# Nanobody design against a CHY-type domain-containing protein from Gulosibacter sp. 10

Target sequence: MGAMNERARRPPRVLGPTIDDETRCVHYHGPTDVIAIKFKCCDEYYPCHRCHEEAAGHPARQWPEREALEPAVLCGRCRRELPVLEYMAVSACPGCGARFNERCSLHYPLYFAFGPETIGGEGSGKINE

Starting nanobody, numbered sequentially along the chain: QVQLQESGGGLVQAGGSLRLSCAASGSIPNINADGWYRQAPGKEREFVAGITSSGSTAYADSVKGRFTISRDNDTVYLQMNSLKPEDTAVYYCAALIRSDRGDYHYHRYWGQGTQVTVSS

Predicted starting complex, target first:
Amino acid sequence: MGAMNERARRPPRVLGPTIDDETRCVHYHGPTDVIAIKFKCCDEYYPCHRCHEEAAGHPARQWPEREALEPAVLCGRCRRELPVLEYMAVSACPGCGARFNERCSLHYPLYFAFGPETIGGEGSGKINE
Amino acid sequence: QVQLQESGGGLVQAGGSLRLSCAASGSIPNINADGWYRQAPGKEREFVAGITSSGSTAYADSVKGRFTISRDNDTVYLQMNSLKPEDTAVYYCAALIRSDRGDYHYHRYWGQGTQVTVSS
């Protein structure tokens, strides 16, 4: 029973070819490229879909809307997790204020089977491509 | 340490309404999201609705337009309108909570459940 919370006191690890301590990677390393995604298929964080594709050895799987509350997004600056639904609703980290890349929504279909159009009870389908 | 208590369940006729509440007690360091799930006999627990600290919501397709999730401080509500017999289930609230200082992860905590029965 001794060290029950030791894992919780360590930041989640991030795999793939990162280039700095804020989870920027060889593929995306602008000032606002500071997030990593936990992939449903393996439960591991990578900075981007290409990092996972190149290193993981298996195909990625999308998070469905029924799992929108899963804490599968990581702020690279403060290393705190965010639920997918929260990440889609903010432009900066709620914990530390780091700005997120606003163009990340163009890549949502690589990670998530839903997007901003379906949030809040909308009847529209998932984001194409 | 955190205890979630659902209330508001009961028996209602099809077409009726119920409002579920989920109150949190104990030590509640940081709740970032809350949700409602349900489990009918012989079936797996399924997502119903979720809400984040920023107020964003998500709903299962089967309840969109009929159910509304909301939050007032540490109490989460599920307004259920136009109820159908298919909505009969035990409803559970859940909270994503970061336990203490230095914790980078969220943990999911569950309530005990409240029965909703919709008669035809």
């Amino acid at each position: 029973m001794g060290a029950m919370n030791e894992r919780a006191r360590r930041p989640p690890r991030v795999l793939g070819p990162t280039i700095d301590d804020e989870t920027r990677c060889v593929h995306y390393h602008g000032p606002t490229d500071v997030i990593a995604i936990k992939f449903k298929c393996c439960d591991e964080y990578y900075p981007c879909h290409r990092c996972h594709e190149e290193a993981a050895g298996h195909p990625a799987r999308q998070w469905p809307e029924r799992e929108a509350l899963e804490p599968a997004v990581l702020c690279g600056r403060c290393r705190r997790e965010l639920p997918v639904l929260e990440y889609m609703a903010v432009s900066a980290c709620p914990g530390c204020g780091a700005r997120f890349n606003e163009r990340c929504s163009l890549h949502y279909p690589l990670y998530f089977a839903f997007g901003p159009e379906t949030i809040g009870g909308e009847g529209s389908g998932k984001i194409n491509e | 340490q955190v205890q979630l208590q659902e209330s508001g369940g009961g028996l209602v006729q099809a077409g009726g309404s119920l409002r579920l509440s989920c109150a949190a007690s104990g030590s509640i360091p940081n709740i970032n999201a809350d949700g409602w799930y349900r489990q009918a006999p012989g079936k797996e627990r399924e997502f119903v609705a979720g809400i984040t600290s920023s107020g964003s919501t998500a709903y299962a397709d089967s309840v969109k337009g009929r159910f509304t999730i909301s939050r007032d401080n540490d109490t989460v509500y599920l307004q259920m309108n136009s109820l159908k017999p298919e909505d009969t289930a035990v409803y559970y609230c859940a909270a994503l909570i970061r336990s203490d200082r230095g914790d980078y992860h969220y943990h999911r905590y569950w309530g005990q459940g409240t029965q909703v029965t919709v008669s035809s």

All structures and binding effects here are computed predictions, as none of these nanobodies was made or tested.

## CDR1 and the target's N-terminal segment

Trial 1 was N32R+H105V. In the nanobody, N32 (CDR1) grazed target E86, while H105 (CDR3) lay against target A8 and P12 and hydrogen-bonded to E81 and the backbones of R7 and R10. The variant was predicted to bind far worse and could not be placed reliably on the target. Valine cannot make histidine's side-chain hydrogen bonds, though either swap could have been responsible.

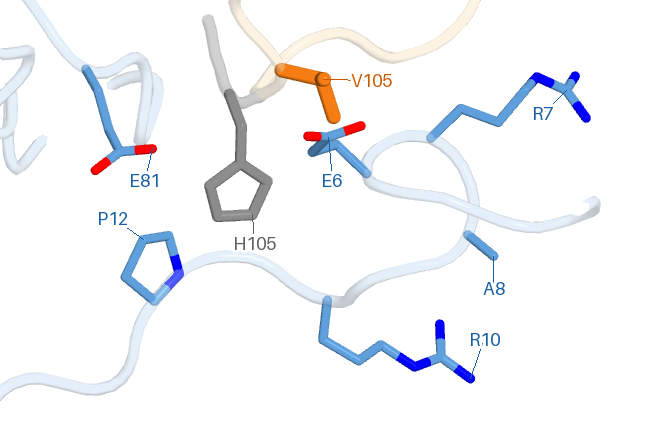
H105V near target R7, A8, R10, P12 and E81, with the old side chain gray, the new one orange and target residues blue. Each close-up shows one of several predicted models, with close polar atoms joined by dashes; the discussion ignores those that don't recur across predictions.

Trial 2, D34R+H105R, changed the same histidine along with CDR1's D34, which brushed target L69. Predicted binding was stronger, and this became the best design so far. R105 kept the bond to target R7's backbone and packed against R7, A8, P12 and E81, despite the like charge on R7. R34 remained peripheral, and nanobody I31 gained contact with target P94. Arginine's long, polar side chain may suit position 105, but neither swap was isolated.

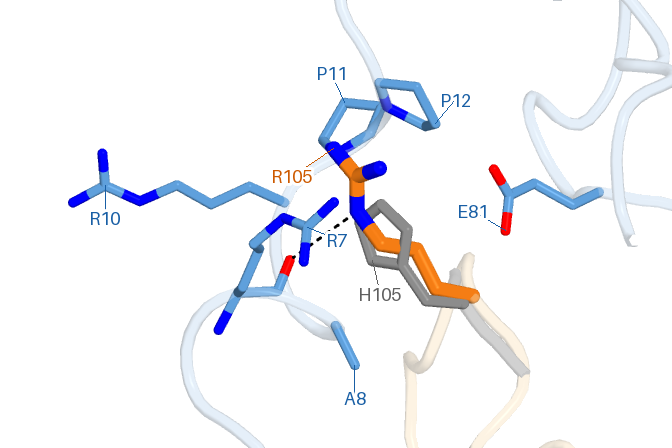
H105R beside target R7, A8, P12 and E81.

## CDR2, CDR3 and the target's strand and helix

Trial 3 combined T52Y+S54A in CDR2, where T52 rested on the target helix at L85 and E86, and S54 skimmed A89. The pair was predicted to impair binding severely, leaving no dependable model of the complex. A tyrosine ring may be too bulky so close to the helix.

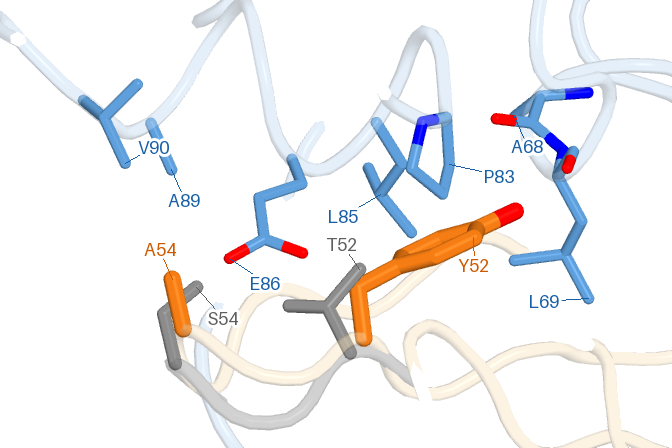
T52Y+S54A overlaid on the earlier design's pose, near target L85, E86 and A89.

Trial 4 was G35I+A58M+D103W. G35 just reached target L69, A58 packed against target E65 and L85, and D103 lightly touched target A8, R9 and R80. The variant was expected to be a much weaker binder, and its position on the target was uncertain. Every swap added bulk, so crowding was plausible, but its source could not be identified.

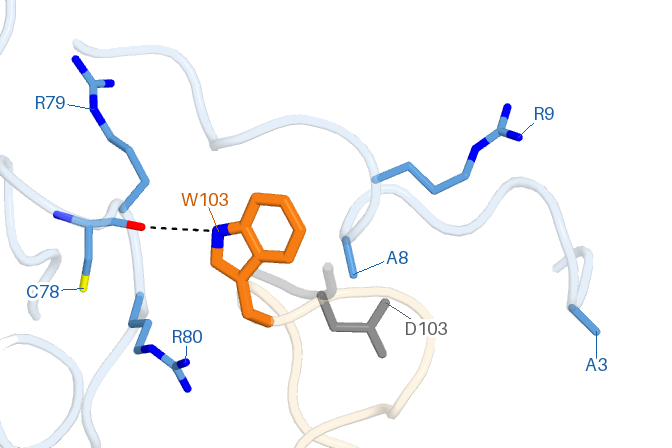
D103W near target A8, R9 and R80.

In trial 5, S56A+R98Y, the old S56 lay against target L85. R98 in CDR3 packed on target R80, putting like charges together, and bonded to the backbone of target E81. Predicted binding was essentially unchanged, and the swaps were not kept. A56 and Y98 still met L85 and R80. Relief of the repulsion may have been offset by nanobody Y104 losing its contact with R80 and its backbone bond to E81.

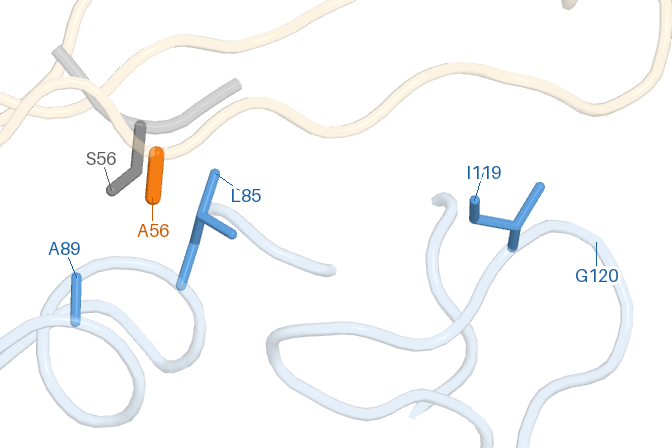
S56A beside target L85 and A89.

Trial 6 was T57N+Y104W. T57 hydrogen-bonded to the backbone of target G120 through both its own backbone and its side chain. Y104 nestled among target R9, R10, P11, R79 and R80, with backbone bonds to A8 and E81. Predicted binding was far weaker, and no credible pose emerged. Both original residues made close, specific contacts that the replacements may not have reproduced.

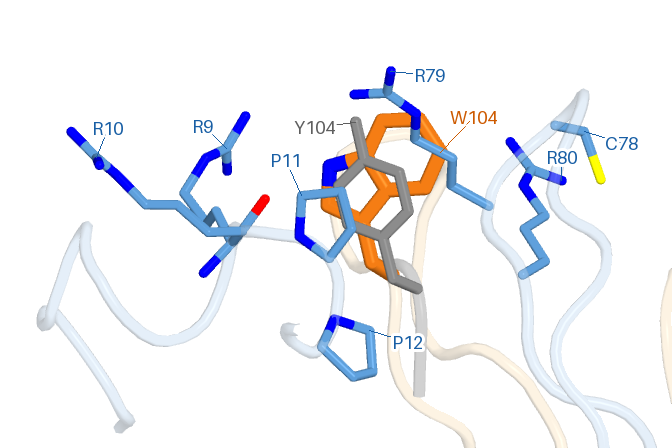
Y104W among target R9, R10, P11, R79 and R80.

Trial 7, S56T+H107Y, altered the serine on target L85 and a CDR3 histidine lying against target M4, N5 and A8. This design was predicted to bind much worse, with no reliable placement. Threonine's branch or tyrosine's larger ring might have fitted poorly, but the contacts did not settle which.

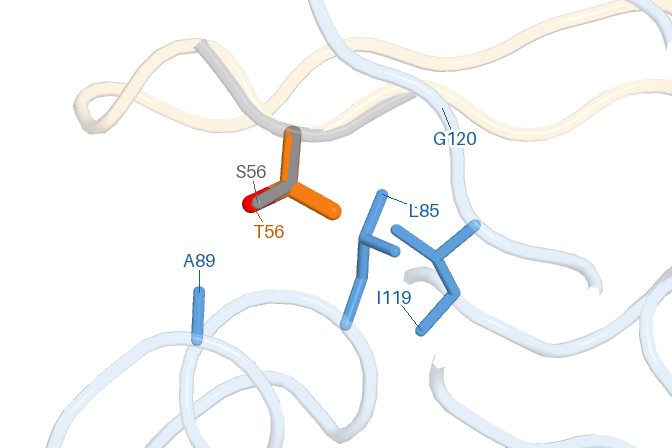
S56T overlaid on the earlier design's pose, near target L85, A89 and I119.

Trial 8 was Y59Q+R98H. Y59 bonded through its backbone to target E65, and R98 still sat against target R80. The variant was predicted to bind about as well as the best design so far and was set aside. Q59 kept the backbone bond, which needs no particular side chain. H98 hydrogen-bonded to R80, a gain perhaps balanced by nanobody R105 losing its bond to target R7.

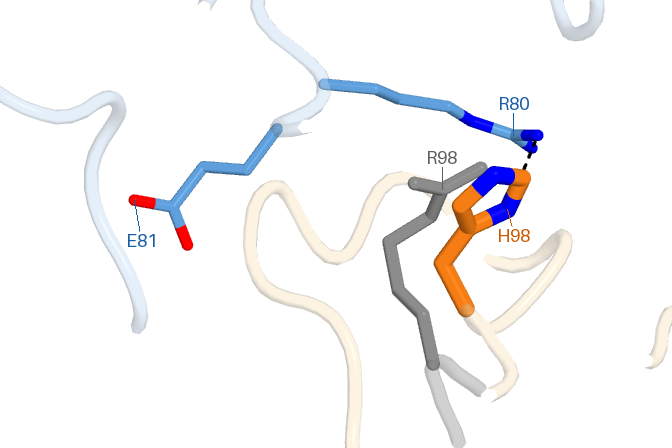
R98H beside target R80 and E81.

Trial 9, S53E+T57E, put glutamates in place of S53, which grazed target E86, and T57, the partner of target G120. It was expected to be a far weaker binder, and the complex could not be modelled with confidence. The new charges could have been repelled by target E86 and E122. As in trial 6, threonine's hydroxyl was also gone.

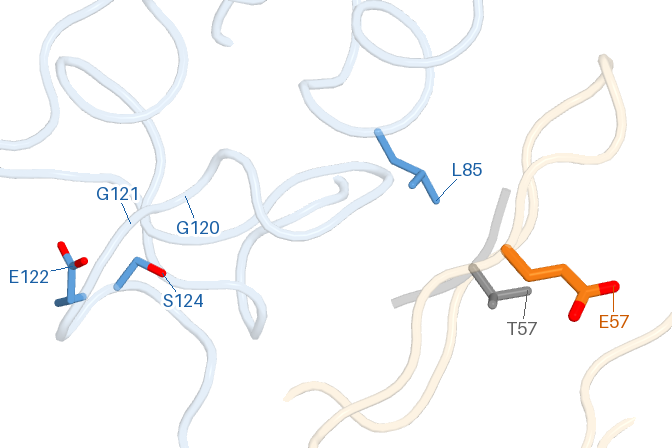
T57E near target G120, G121 and E122.

Trial 10 was R34G+D100E+G102A. These residues made only glancing contact with the target: R34 with L69, D100 with R80, and G102 with A8 and R9. The swaps were predicted to impair binding. The replacements stayed peripheral, but contacts shifted elsewhere. Nanobody L96 gained target P83, while F47 lost target L69 and A58 lost target E65. The effect may therefore have been indirect, through loop shape.

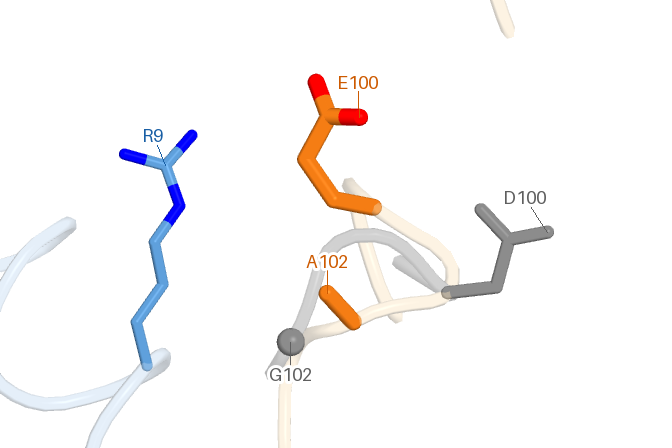
G102A and D100E near target R9.

Trial 11, Y104Q+Y106K, replaced the tyrosine among the target's arginines and another that lay on target P71, E81 and P83. Predicted binding was much weaker, without a trustworthy pose. Flexible polar side chains probably substituted poorly for rings that packed against prolines.

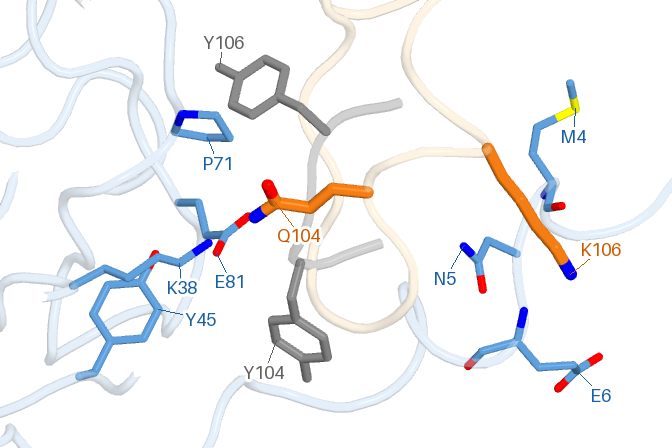
Y104Q+Y106K overlaid on the earlier design's pose, with target P71 and E81 among the residues drawn.

Trial 12 was R34T+R98Y+Y106L. R34 sat at the edge of target L69, R98 against target R80, and Y106 on target P71, E81 and P83. The combination was predicted to improve binding and became the best design so far. L106 kept tyrosine's partners, added target L82 and formed a backbone bond to E81. Y98 packed on R80 without charge repulsion and bonded to E81's backbone, while T34 stayed peripheral. Since R98Y had brought no net gain in trial 5, leucine's fit on this largely nonpolar patch was a likely, though unproven, contributor.

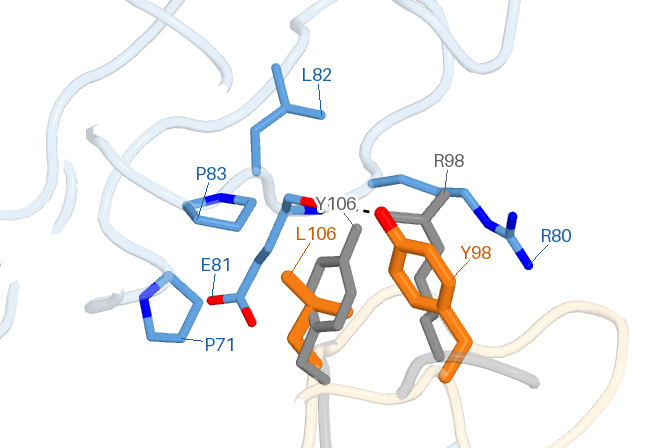
Y106L and R98Y beside target P71, R80, E81, L82 and P83.

## The patch around target L69 and L85

Trial 13 was G50L+L96I. G50 in CDR2 lightly touched target L69 and L85, and L96 in CDR3 packed against target L69 and P83. The variant was predicted to bind far worse and found no convincing pose. Glycine may have left room that the target's leucines needed, or isoleucine's different branching may have spoiled the packing.

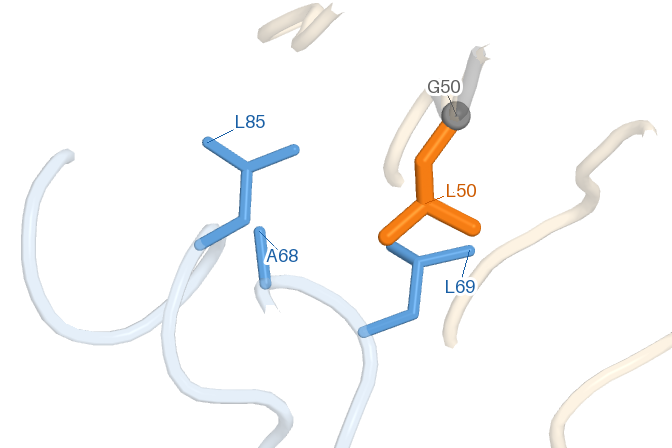
G50L overlaid on the earlier design's pose, near target A68, L69 and L85.

Trial 14, S56A+A58L, changed two small CDR2 residues resting on target L85. This variant was expected to be a stronger binder and took over as the best design so far. A56 stayed on L85, while L58 spanned target E65, L85 and T118. Target E122 gained packing with nanobody I51, a backbone bond with G55 and a salt bridge with framework R71, although nanobody K64 lost its salt bridge to E65. Leucine probably filled space that alanine had left open. S56A had been part of a neutral pair earlier, but A58L was never tried alone.

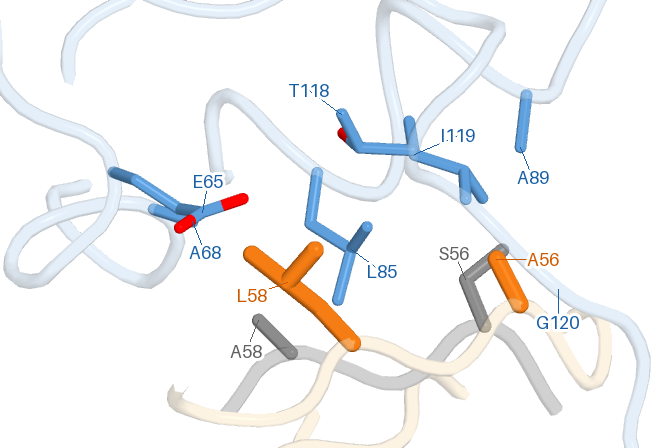
A58L and S56A near target E65, L85, A89 and T118.

## The rim and the CDR3 contacts

Trial 15 was N32E+S53G+R108Y. N32 now packed on target P83, and S53 grazed target E86. R108 formed a salt bridge with target E70 and bonded to the backbone of L69. Predicted binding hardly changed, and the swaps were not carried forward. Y108 only skimmed target L69, E70 and P71, and nanobody A33 picked up P83 as E32 drew away. The salt bridge appeared dispensable in this combination, perhaps because exposed charge pairs often contribute little.

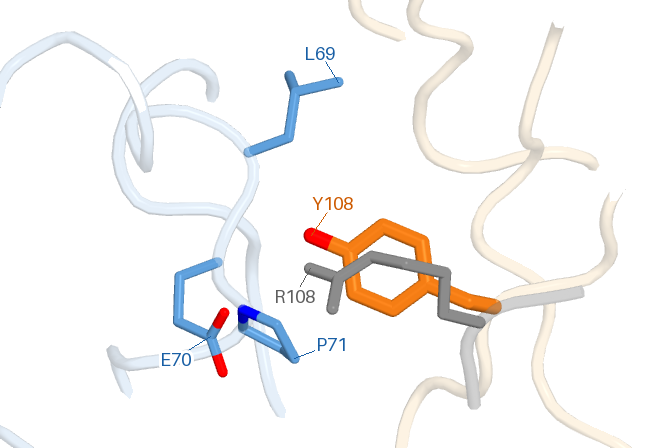
R108Y beside target L69, E70 and P71.

Trial 16 was L96T+Y98I+R105Q, all in CDR3. L96 covered target L69 and P83, Y98 engaged target R80 and E81, and R105 lay on target P12 and E81. The swaps were predicted to impair binding greatly. T96 traded its packing for a hydrogen bond to L69's backbone, I98 scarcely reached R80, and Q105 kept only E81. The smaller side chains probably left too little surface in contact.

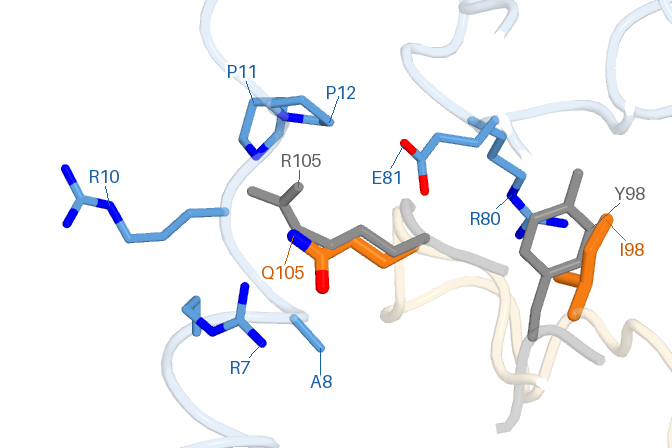
R105Q and Y98I near target P12, R80 and E81.

Trial 17 was N32L+A56M+Y104E. N32 rested on target P83 and A56 on target L85, while Y104 packed among target R10, P11, R79 and R80 and paired with E81's backbone. Predicted binding was far weaker. M56 extended to target A89, I119 and G121, but L32 left P83, and E104 only brushed R9, P11 and R79. Opposite charge apparently could not replace tyrosine's fit among the arginines, though the other swaps may have contributed.

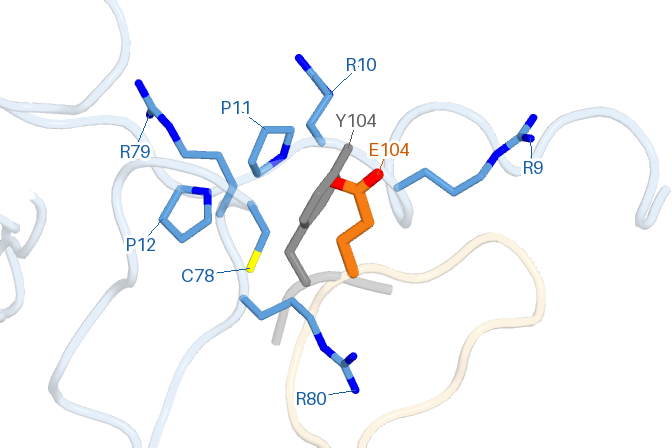
Y104E among target R9, R10, P11, R79 and R80.

## What the predictions favor

The best design overall came from trial 14 and differed from the start by D34T+S56A+A58L+R98Y+H105R+Y106L. It was predicted to bind far better than the starting nanobody, with a confidently modelled interface.

Final sequence: QVQLQESGGGLVQAGGSLRLSCAASGSIPNINATGWYRQAPGKEREFVAGITSSGATLYADSVKGRFTISRDNDTVYLQMNSLKPEDTAVYYCAALIYSDRGDYRLHRYWGQGTQVTVSS

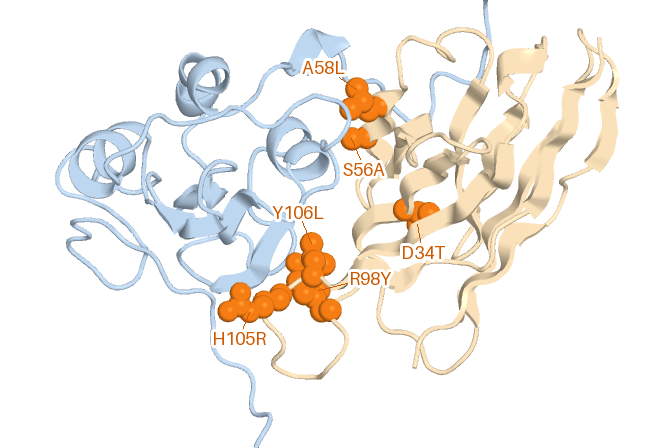
The final complex, with the target pale blue, the nanobody pale orange and side chains that differ from the start as orange spheres.

The predictions favored a CDR3 lying along the target's R79–P83 strand, with hydrogen bonds to the backbone of E81. The preferred nanobody residues were tyrosine at 104 among the target's arginines, leucine at 96 and 106 on the patch formed by target L69, P71, L82 and P83, and a long arginine at 105 reaching target P12. At 98, tyrosine, histidine and arginine all maintained contact with target R80.

In CDR2, the predictions favored a small residue at 56 and leucine at 58 around target L85, with T52 against the helix and T57 bonded to target G120. Nanobody positions 32, 53, 59 and 108 tolerated some change.

They argued against added bulk at nanobody 35, 50 or 52, acidic residues at 53 and 57 together, polar substitutes for the leucines, and any of the tested replacements for T57 or Y104. Each of these warnings came from combined swaps, so the role of any single position remains an inference.